Target, Peptidase A2 domain-containing protein: MQATVGAIESGDFVRLRLLVDTGASFTILPIQVLKDLGYDIHNPLRRQEIFTGQGRIYAPVVRTSWFNCVGQLIENFEIIAHDIPSPLRLDGLLGMDFLCPFRAVISVSSAEIRYQRR

Starting minibinder: MSKKEKIADLFEQAGELEITFRFQMERAQKDYGNSEKAEKKKREAEERFIRRMKSLGEDLIRVLNSN

Predicted complex (target, then binder):
């Protein structure tokens, strides 16, 4: 699934391929992507406990200027900065922190994701 | 990607650019009101939108001319 993330101060942005993961509580993007967009991962909003294949870790959280996926643009969207194994050209994870608040409709019979407009 | 898939992706990117452009115009007005800073931010958003839409148009031409 395609998403776009805005830089902290400029009008620039990057386009990313995310794995939709309803089993993930949080949206996770690569550290270098967020650094290139100007976010300071060494002075984060906070650190969030996450579970990896190597155990529990605390990863930095940044408040992004804006995040857009499937036409739903959110200001000040909080994103975990962490590098995950990237099989099949995926850049990160799209978690329930995005999917739940926007009332995503997932149709099992059609394998379709829809959003209600606000 | 097939030719049809490439074309569909280019139109999706154009939609993303439109959403981003509208947002940046609205944010500039919201954050700075009727000010020179607001006009500067709006002009930057307009120039970026035009530049990126032109690049998408060039990409479309390349896809249409490919075998």

All structures and effects on binding described here were predicted computationally, and none was measured.

## Design 1: F23L

The F23L mutation, in helix 1 of the binder, was predicted to be damaging. In the starting sequence, the phenylalanine ring rested against target W66, L73 and E75. The leucine variant could not be placed reliably on the target, so its contacts were unknown, although a smaller, non-aromatic side chain may have covered this patch less well. The starting sequence remained the parent.

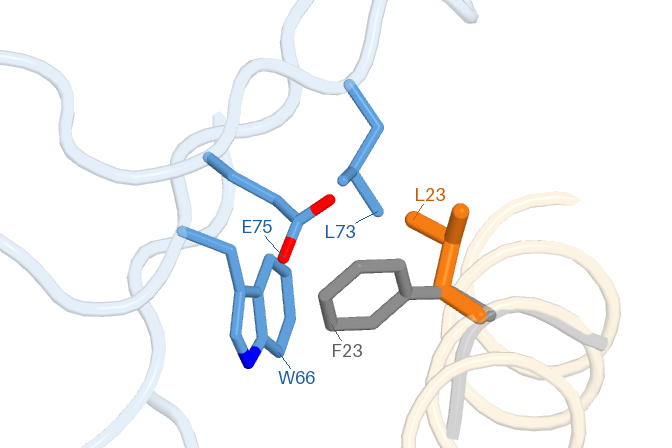
F23L overlaid on the parent's pose beside target W66, L73 and E75, with the old side chain in gray, the new one in orange and target residues in blue. Throughout, dashed lines are the polar contacts of just the one model drawn; the text follows the consensus of the predictions, so the two can differ.

## Design 2: T20I

T20I, about one turn earlier in helix 1, gave a much better predicted binder. Threonine had lain against target F13 and W66, and isoleucine kept those contacts while also reaching target T4. Both side chains branch at the beta carbon, so the mutation probably preserved the fit while replacing a polar hydroxyl with hydrocarbon better suited to the aromatic surface. This design became the parent sequence.

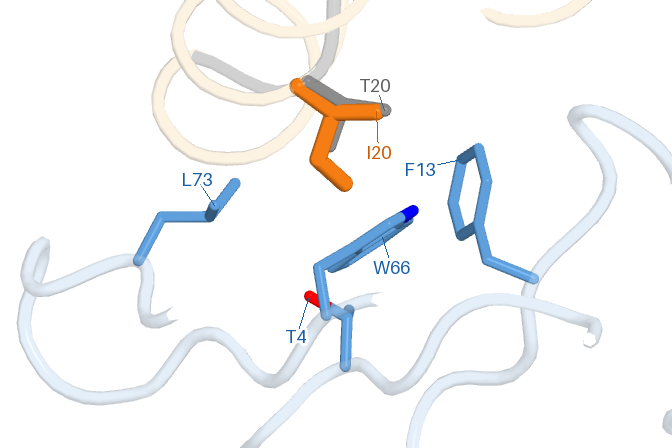
T20I with target T4, F13, W66 and L73.

## Design 3: D9L

Predicted affinity was lower with D9L. The aspartate, early in helix 1, had formed a salt bridge with target R15, whereas leucine only grazed target Q2. Binder Q13 gained a hydrogen bond to target Q2, and the packing of binder E16 shifted from target R15 to T4. These adjustments apparently did not make up for the lost charge pair, and D9 was retained.

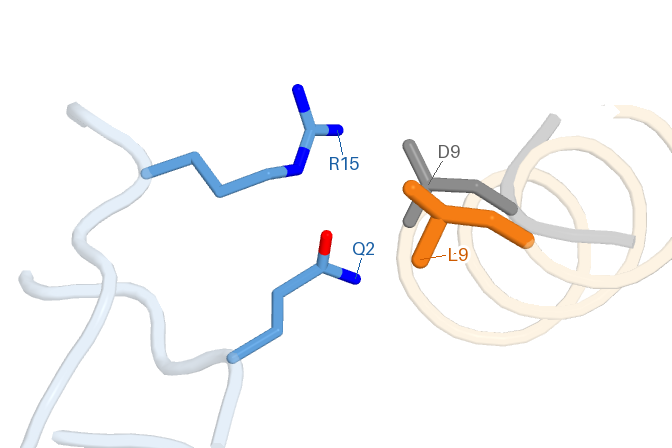
D9L beside target Q2 and R15.

## Design 4: Q24F

The modelled interaction became weaker with Q24F in helix 1. Glutamine had hydrogen-bonded to the backbone of G11, in a target loop. Phenylalanine lay against target G11 and W66 but had no polar group to supply that bond. Binder I20 also lost contact with target T4, and binder R27 lost its hydrogen bonds to target S65. The new nonpolar contact seemed a poor exchange for these interactions, and the parent sequence was kept.

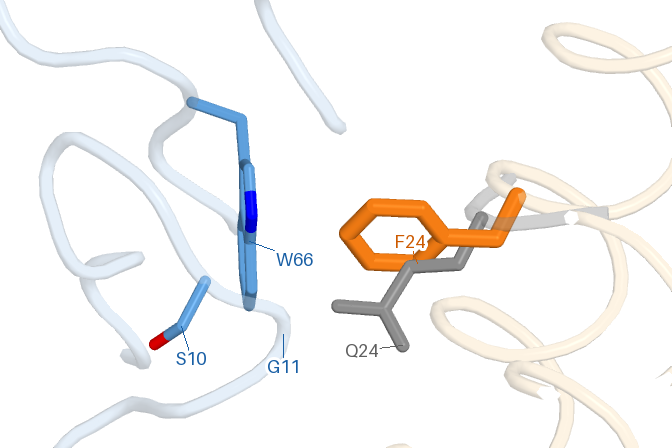
Q24F with target S10, G11 and W66.

## Design 5: F23W

F23W was predicted to be severely damaging. Like phenylalanine, tryptophan contacted target W66, L73 and E75, and it added a hydrogen bond to E75. However, binder R27, one turn along the helix, no longer bonded to the side chain or backbone of target S65. The larger ring may have disturbed the fit around it at a cost that the added bond could not offset. F23 was retained.

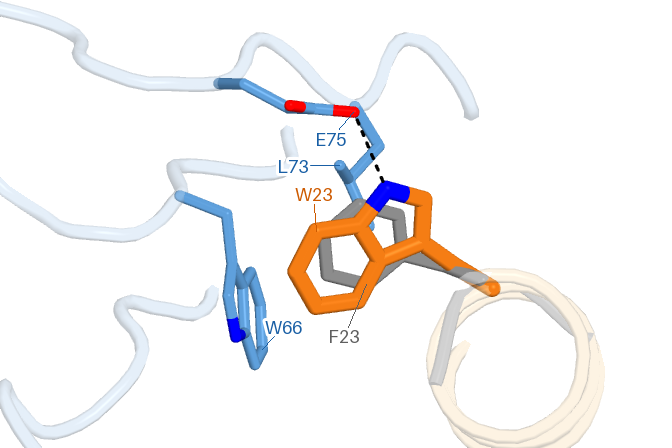
F23W against target W66, L73 and E75.

## Design 6: I20W

A far poorer predicted binder resulted from I20W. Isoleucine had sat against T4, F13 and W66 on the target's strands, but no dependable binding geometry was obtained with tryptophan. The indole was plausibly too bulky for the site, though there were no reliable contacts to confirm this. The mutation was not carried forward.

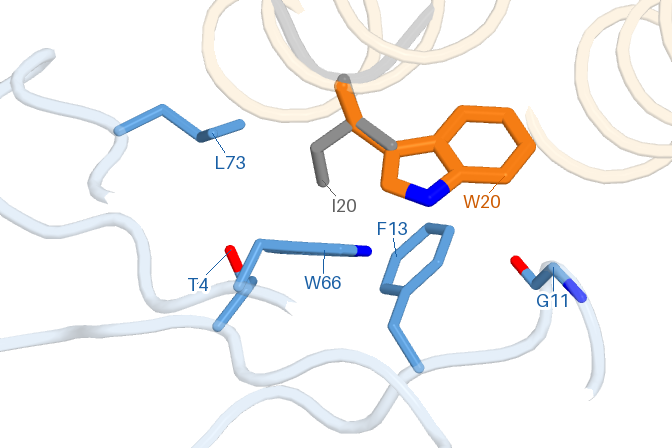
I20W superimposed on the parent's pose, with target T4, G11, F13, W66 and L73.

## Design 7: K30R

K30R, late in helix 1, was predicted to be advantageous. Lysine had made only marginal contact with target E75, whereas arginine formed a salt bridge with it. Its slightly longer reach and broad guanidinium group probably allowed the same positive charge to engage the carboxylate more effectively. Although binder R27 lost its hydrogen bond to the backbone of target S65, T20I/K30R became the parent sequence.

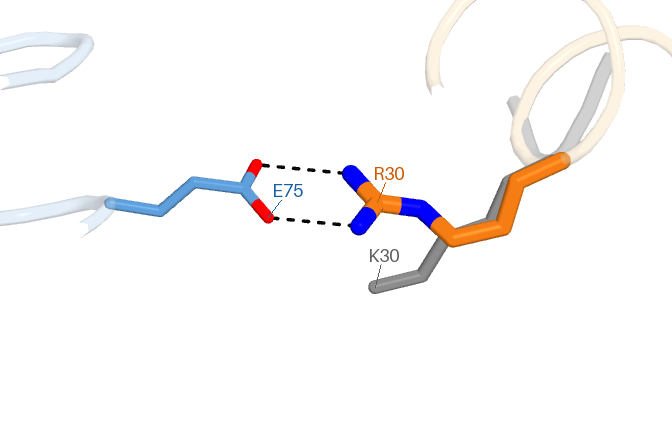
K30R next to target E75.

## Design 8: F23I

With F23I, predicted affinity was much lower. The parent's ring had covered target W66, L73 and E75, but the position of the variant on the target was too uncertain for contacts to explain the result. As with leucine, a smaller aliphatic side chain may have been unable to replace the flat face of phenylalanine. The parent sequence was unchanged.

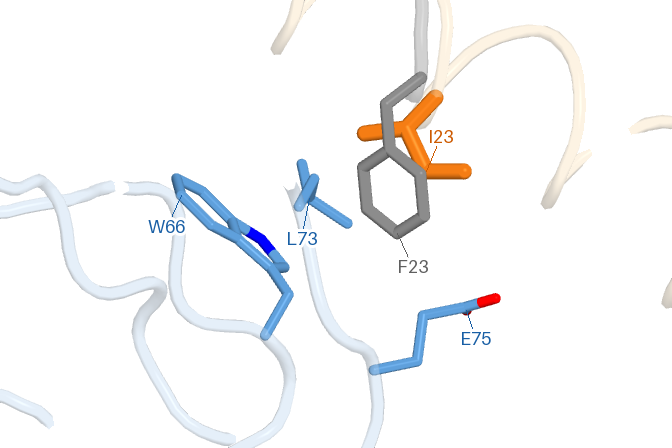
F23I with target W66, L73 and E75.

## Design 9: Q13F

Q13F in helix 1 strengthened the modelled interaction. Both glutamine and phenylalanine lay against target R15, while binder E16 ceased to pack against that arginine but kept its salt bridge. An aromatic ring can stack on arginine and form a cation–π interaction, which may account for the gain, although the contacts alone did not establish this. Q13F/T20I/K30R was carried forward as the parent sequence.

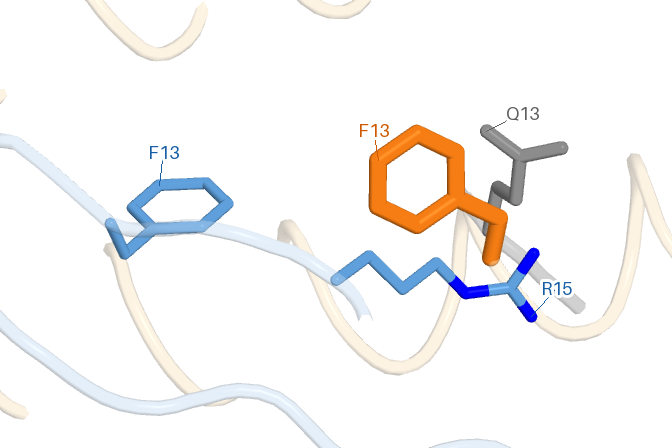
Binder mutation Q13F beside the target's F13 and R15.

## Design 10: E12Q

E12Q was predicted to be tolerated, with essentially no change in affinity. This helix 1 glutamate had formed a salt bridge with target R15 in the starting design, but in the current parent it only brushed that residue. Glutamine made similarly faint contact with target Q2 and R15. The charge therefore appeared to contribute little in this background, and the mutation was not adopted.

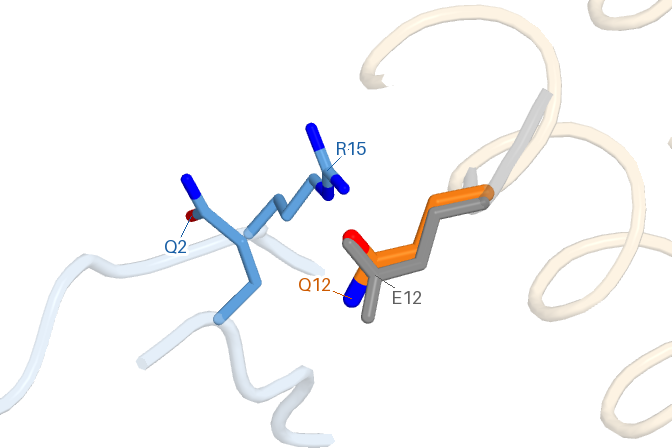
E12Q near target Q2 and R15.

## Design 11: K41N

Predicted affinity stayed about the same with K41N, in helix 2. Lysine had just reached E9 in a target loop, and the shorter asparagine had no persistent contact with the target. Despite their opposite charges, binder K41 and target E9 were probably too loosely associated to matter. The parent sequence was kept.

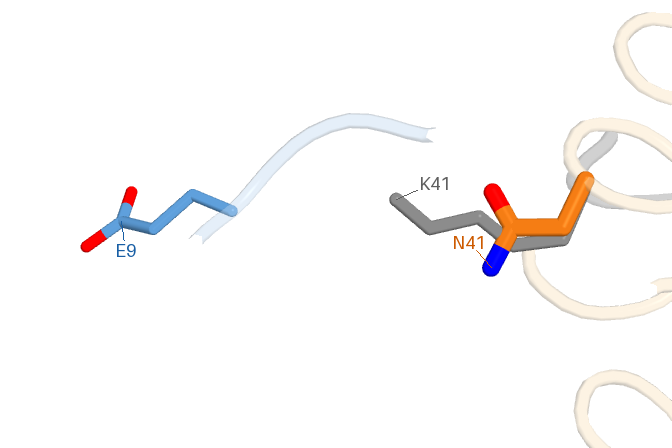
K41N with target E9.

## Design 12: D9Y

D9Y gave a poorer predicted binder. Tyrosine packed against target Q2 and R15 and hydrogen-bonded to R15, in place of the aspartate's salt bridge. Together with D9L, this suggested that a negative charge was worth more here than added surface or a neutral hydrogen bond. D9 was again retained.

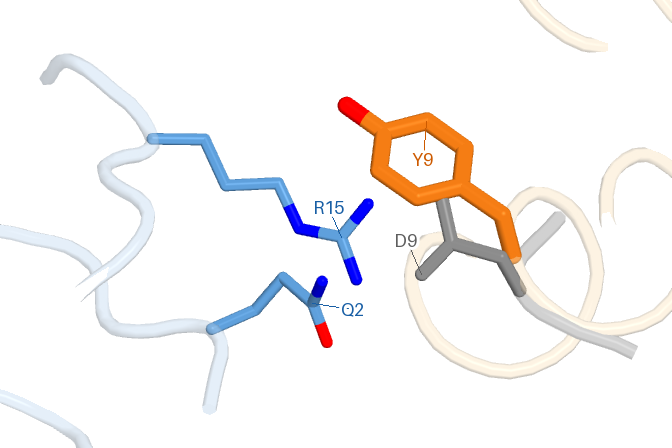
D9Y beside target Q2 and R15.

## Design 13: I20F

The modelled interaction was greatly weakened by I20F. Phenylalanine still met target F13 and W66 but contacted G11 instead of T4, which was now touched by binder E16. Binder Q24 and R52 lost their hydrogen bonds to the backbones of target G11 and F13, respectively, and binder R48 lost its packing against target F13. The ring seemed to have unsettled contacts from both helices, so I20 was kept.

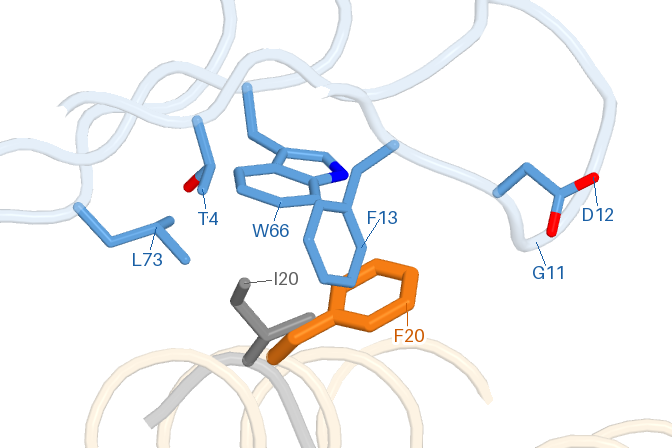
I20F among target T4, G11, D12, F13, W66 and L73.

## Design 14: I20L

I20L was predicted to be highly damaging. Leucine maintained contact with target F13 and W66 but not with T4. Binder Q24 and R48 both lost their hydrogen bonds to the backbone of target G11, although binder R52 gained one, and R48 also came away from target F13. Because leucine and isoleucine are isomers of similar hydrophobicity, the result pointed to side-chain shape as the likely cause. The parent sequence stayed as it was.

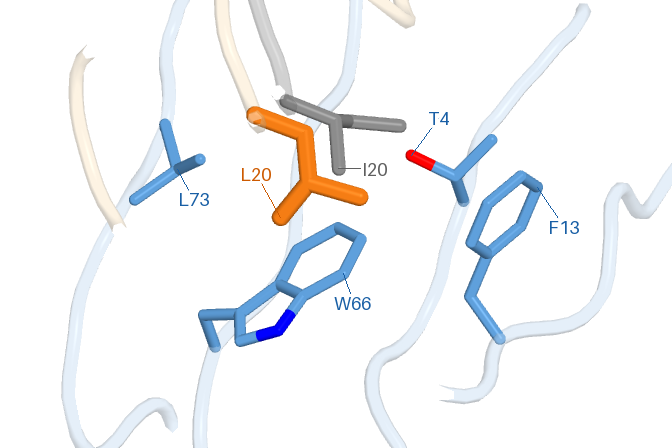
I20L with target T4, F13, W66 and L73.

## Design 15: F23L

F23L, this time made in the Q13F/T20I/K30R parent, sharply lowered predicted affinity. Leucine contacted target W66, L73 and E75, just as phenylalanine had. Elsewhere, binder R27 regained its bond to the backbone of target S65, and binder R48 lost its packing against target F13. These changes did not readily explain so large an effect, but leucine may have touched the same residues without matching their surface as closely. F23 remained in place.

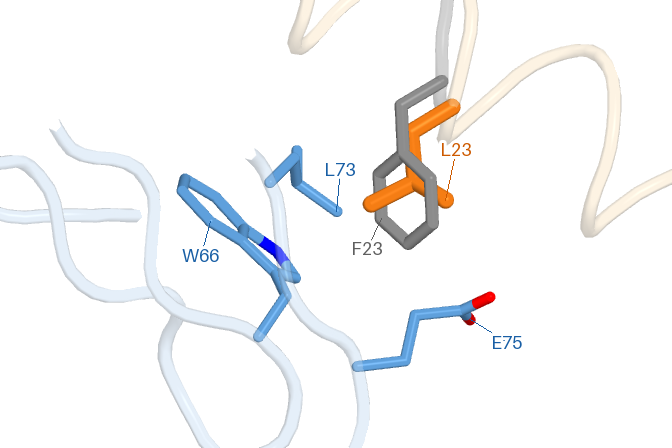
F23L against target W66, L73 and E75.

## Design 16: L17T

The L17T design was a poorer predicted binder than its parent. Leucine, in the middle of helix 1, had rested on the ring of target F13, which threonine scarcely reached. The shorter, more polar side chain presumably left part of that hydrophobic surface uncovered. The mutation was discarded.

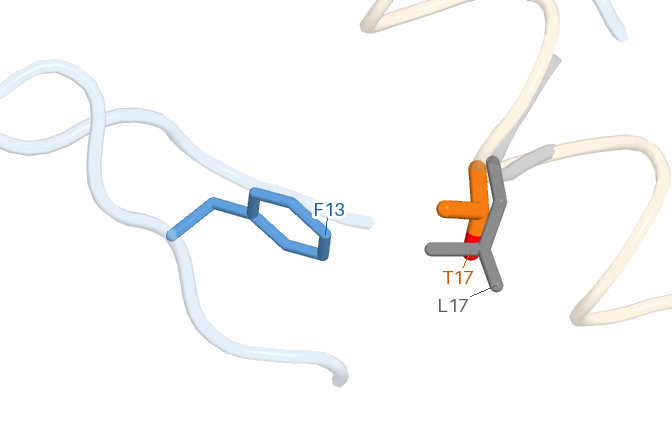
L17T next to target F13.

## Design 17: E16K

The charge reversal E16K in helix 1 made the modelled interaction much weaker. Glutamate had formed a salt bridge with target R15. Lysine instead lay against target Q2 and hydrogen-bonded to its backbone, and binder D9 also gained a hydrogen bond to Q2. Losing the salt bridge and placing a positive charge near the arginine probably outweighed these additions. E16 was retained.

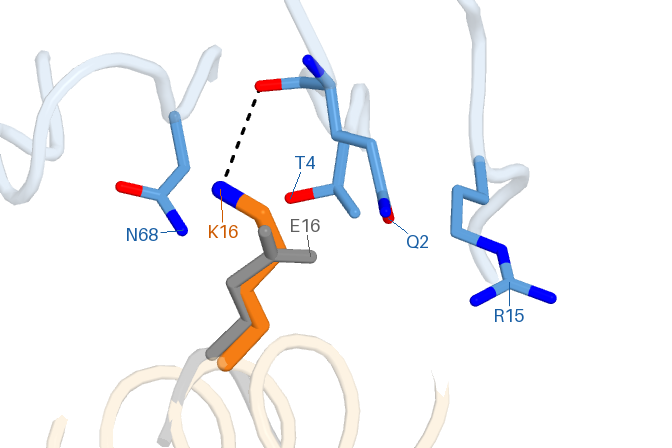
E16K with target Q2, T4, R15 and N68.

## Final design and target preferences

The best design overall was Q13F/T20I/K30R, a far better predicted binder than the starting sequence, and its interface was modelled with confidence.

Final sequence: MSKKEKIADLFEFAGELEIIFRFQMERAQRDYGNSEKAEKKKREAEERFIRRMKSLGEDLIRVLNSN

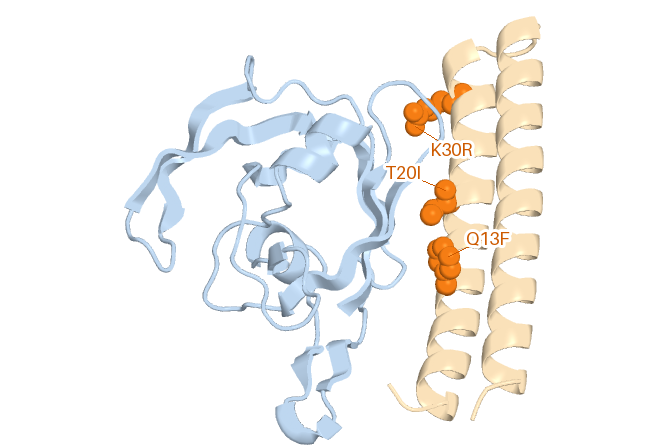
The whole final complex, with the target in pale blue, the binder in pale orange and the Q13F/T20I/K30R side chains as orange spheres.

The predictions favored a closely fitted hydrophobic center on binder helix 1, with I20 against target T4, F13 and W66, F23 against target W66, L73 and E75, and L17 against target F13. Shape appeared to matter as well as hydrophobicity. Isoleucine was strongly preferred at position 20 over threonine, leucine, phenylalanine and tryptophan, and phenylalanine at position 23 over leucine, isoleucine and tryptophan.

On either side of this center, the predictions favored complementary partners for the target's charged residues: acidic side chains at binder positions 9 and 16 and phenylalanine at 13 for target R15, and arginine at binder position 30 for target E75. Binder Q24 and R48 hydrogen-bonded to the backbone of target G11, R52 to that of target F13, and R27 to target S65, although of these only Q24 was mutated. Binder positions 12 and 41 each tolerated the neutral polar replacement tried. The changes to avoid, according to the predictions, were reshaping binder residues 20 or 23, making 17 shorter and polar, removing or reversing the charges paired with target R15, and trading the hydrogen bond at 24 for aromatic bulk.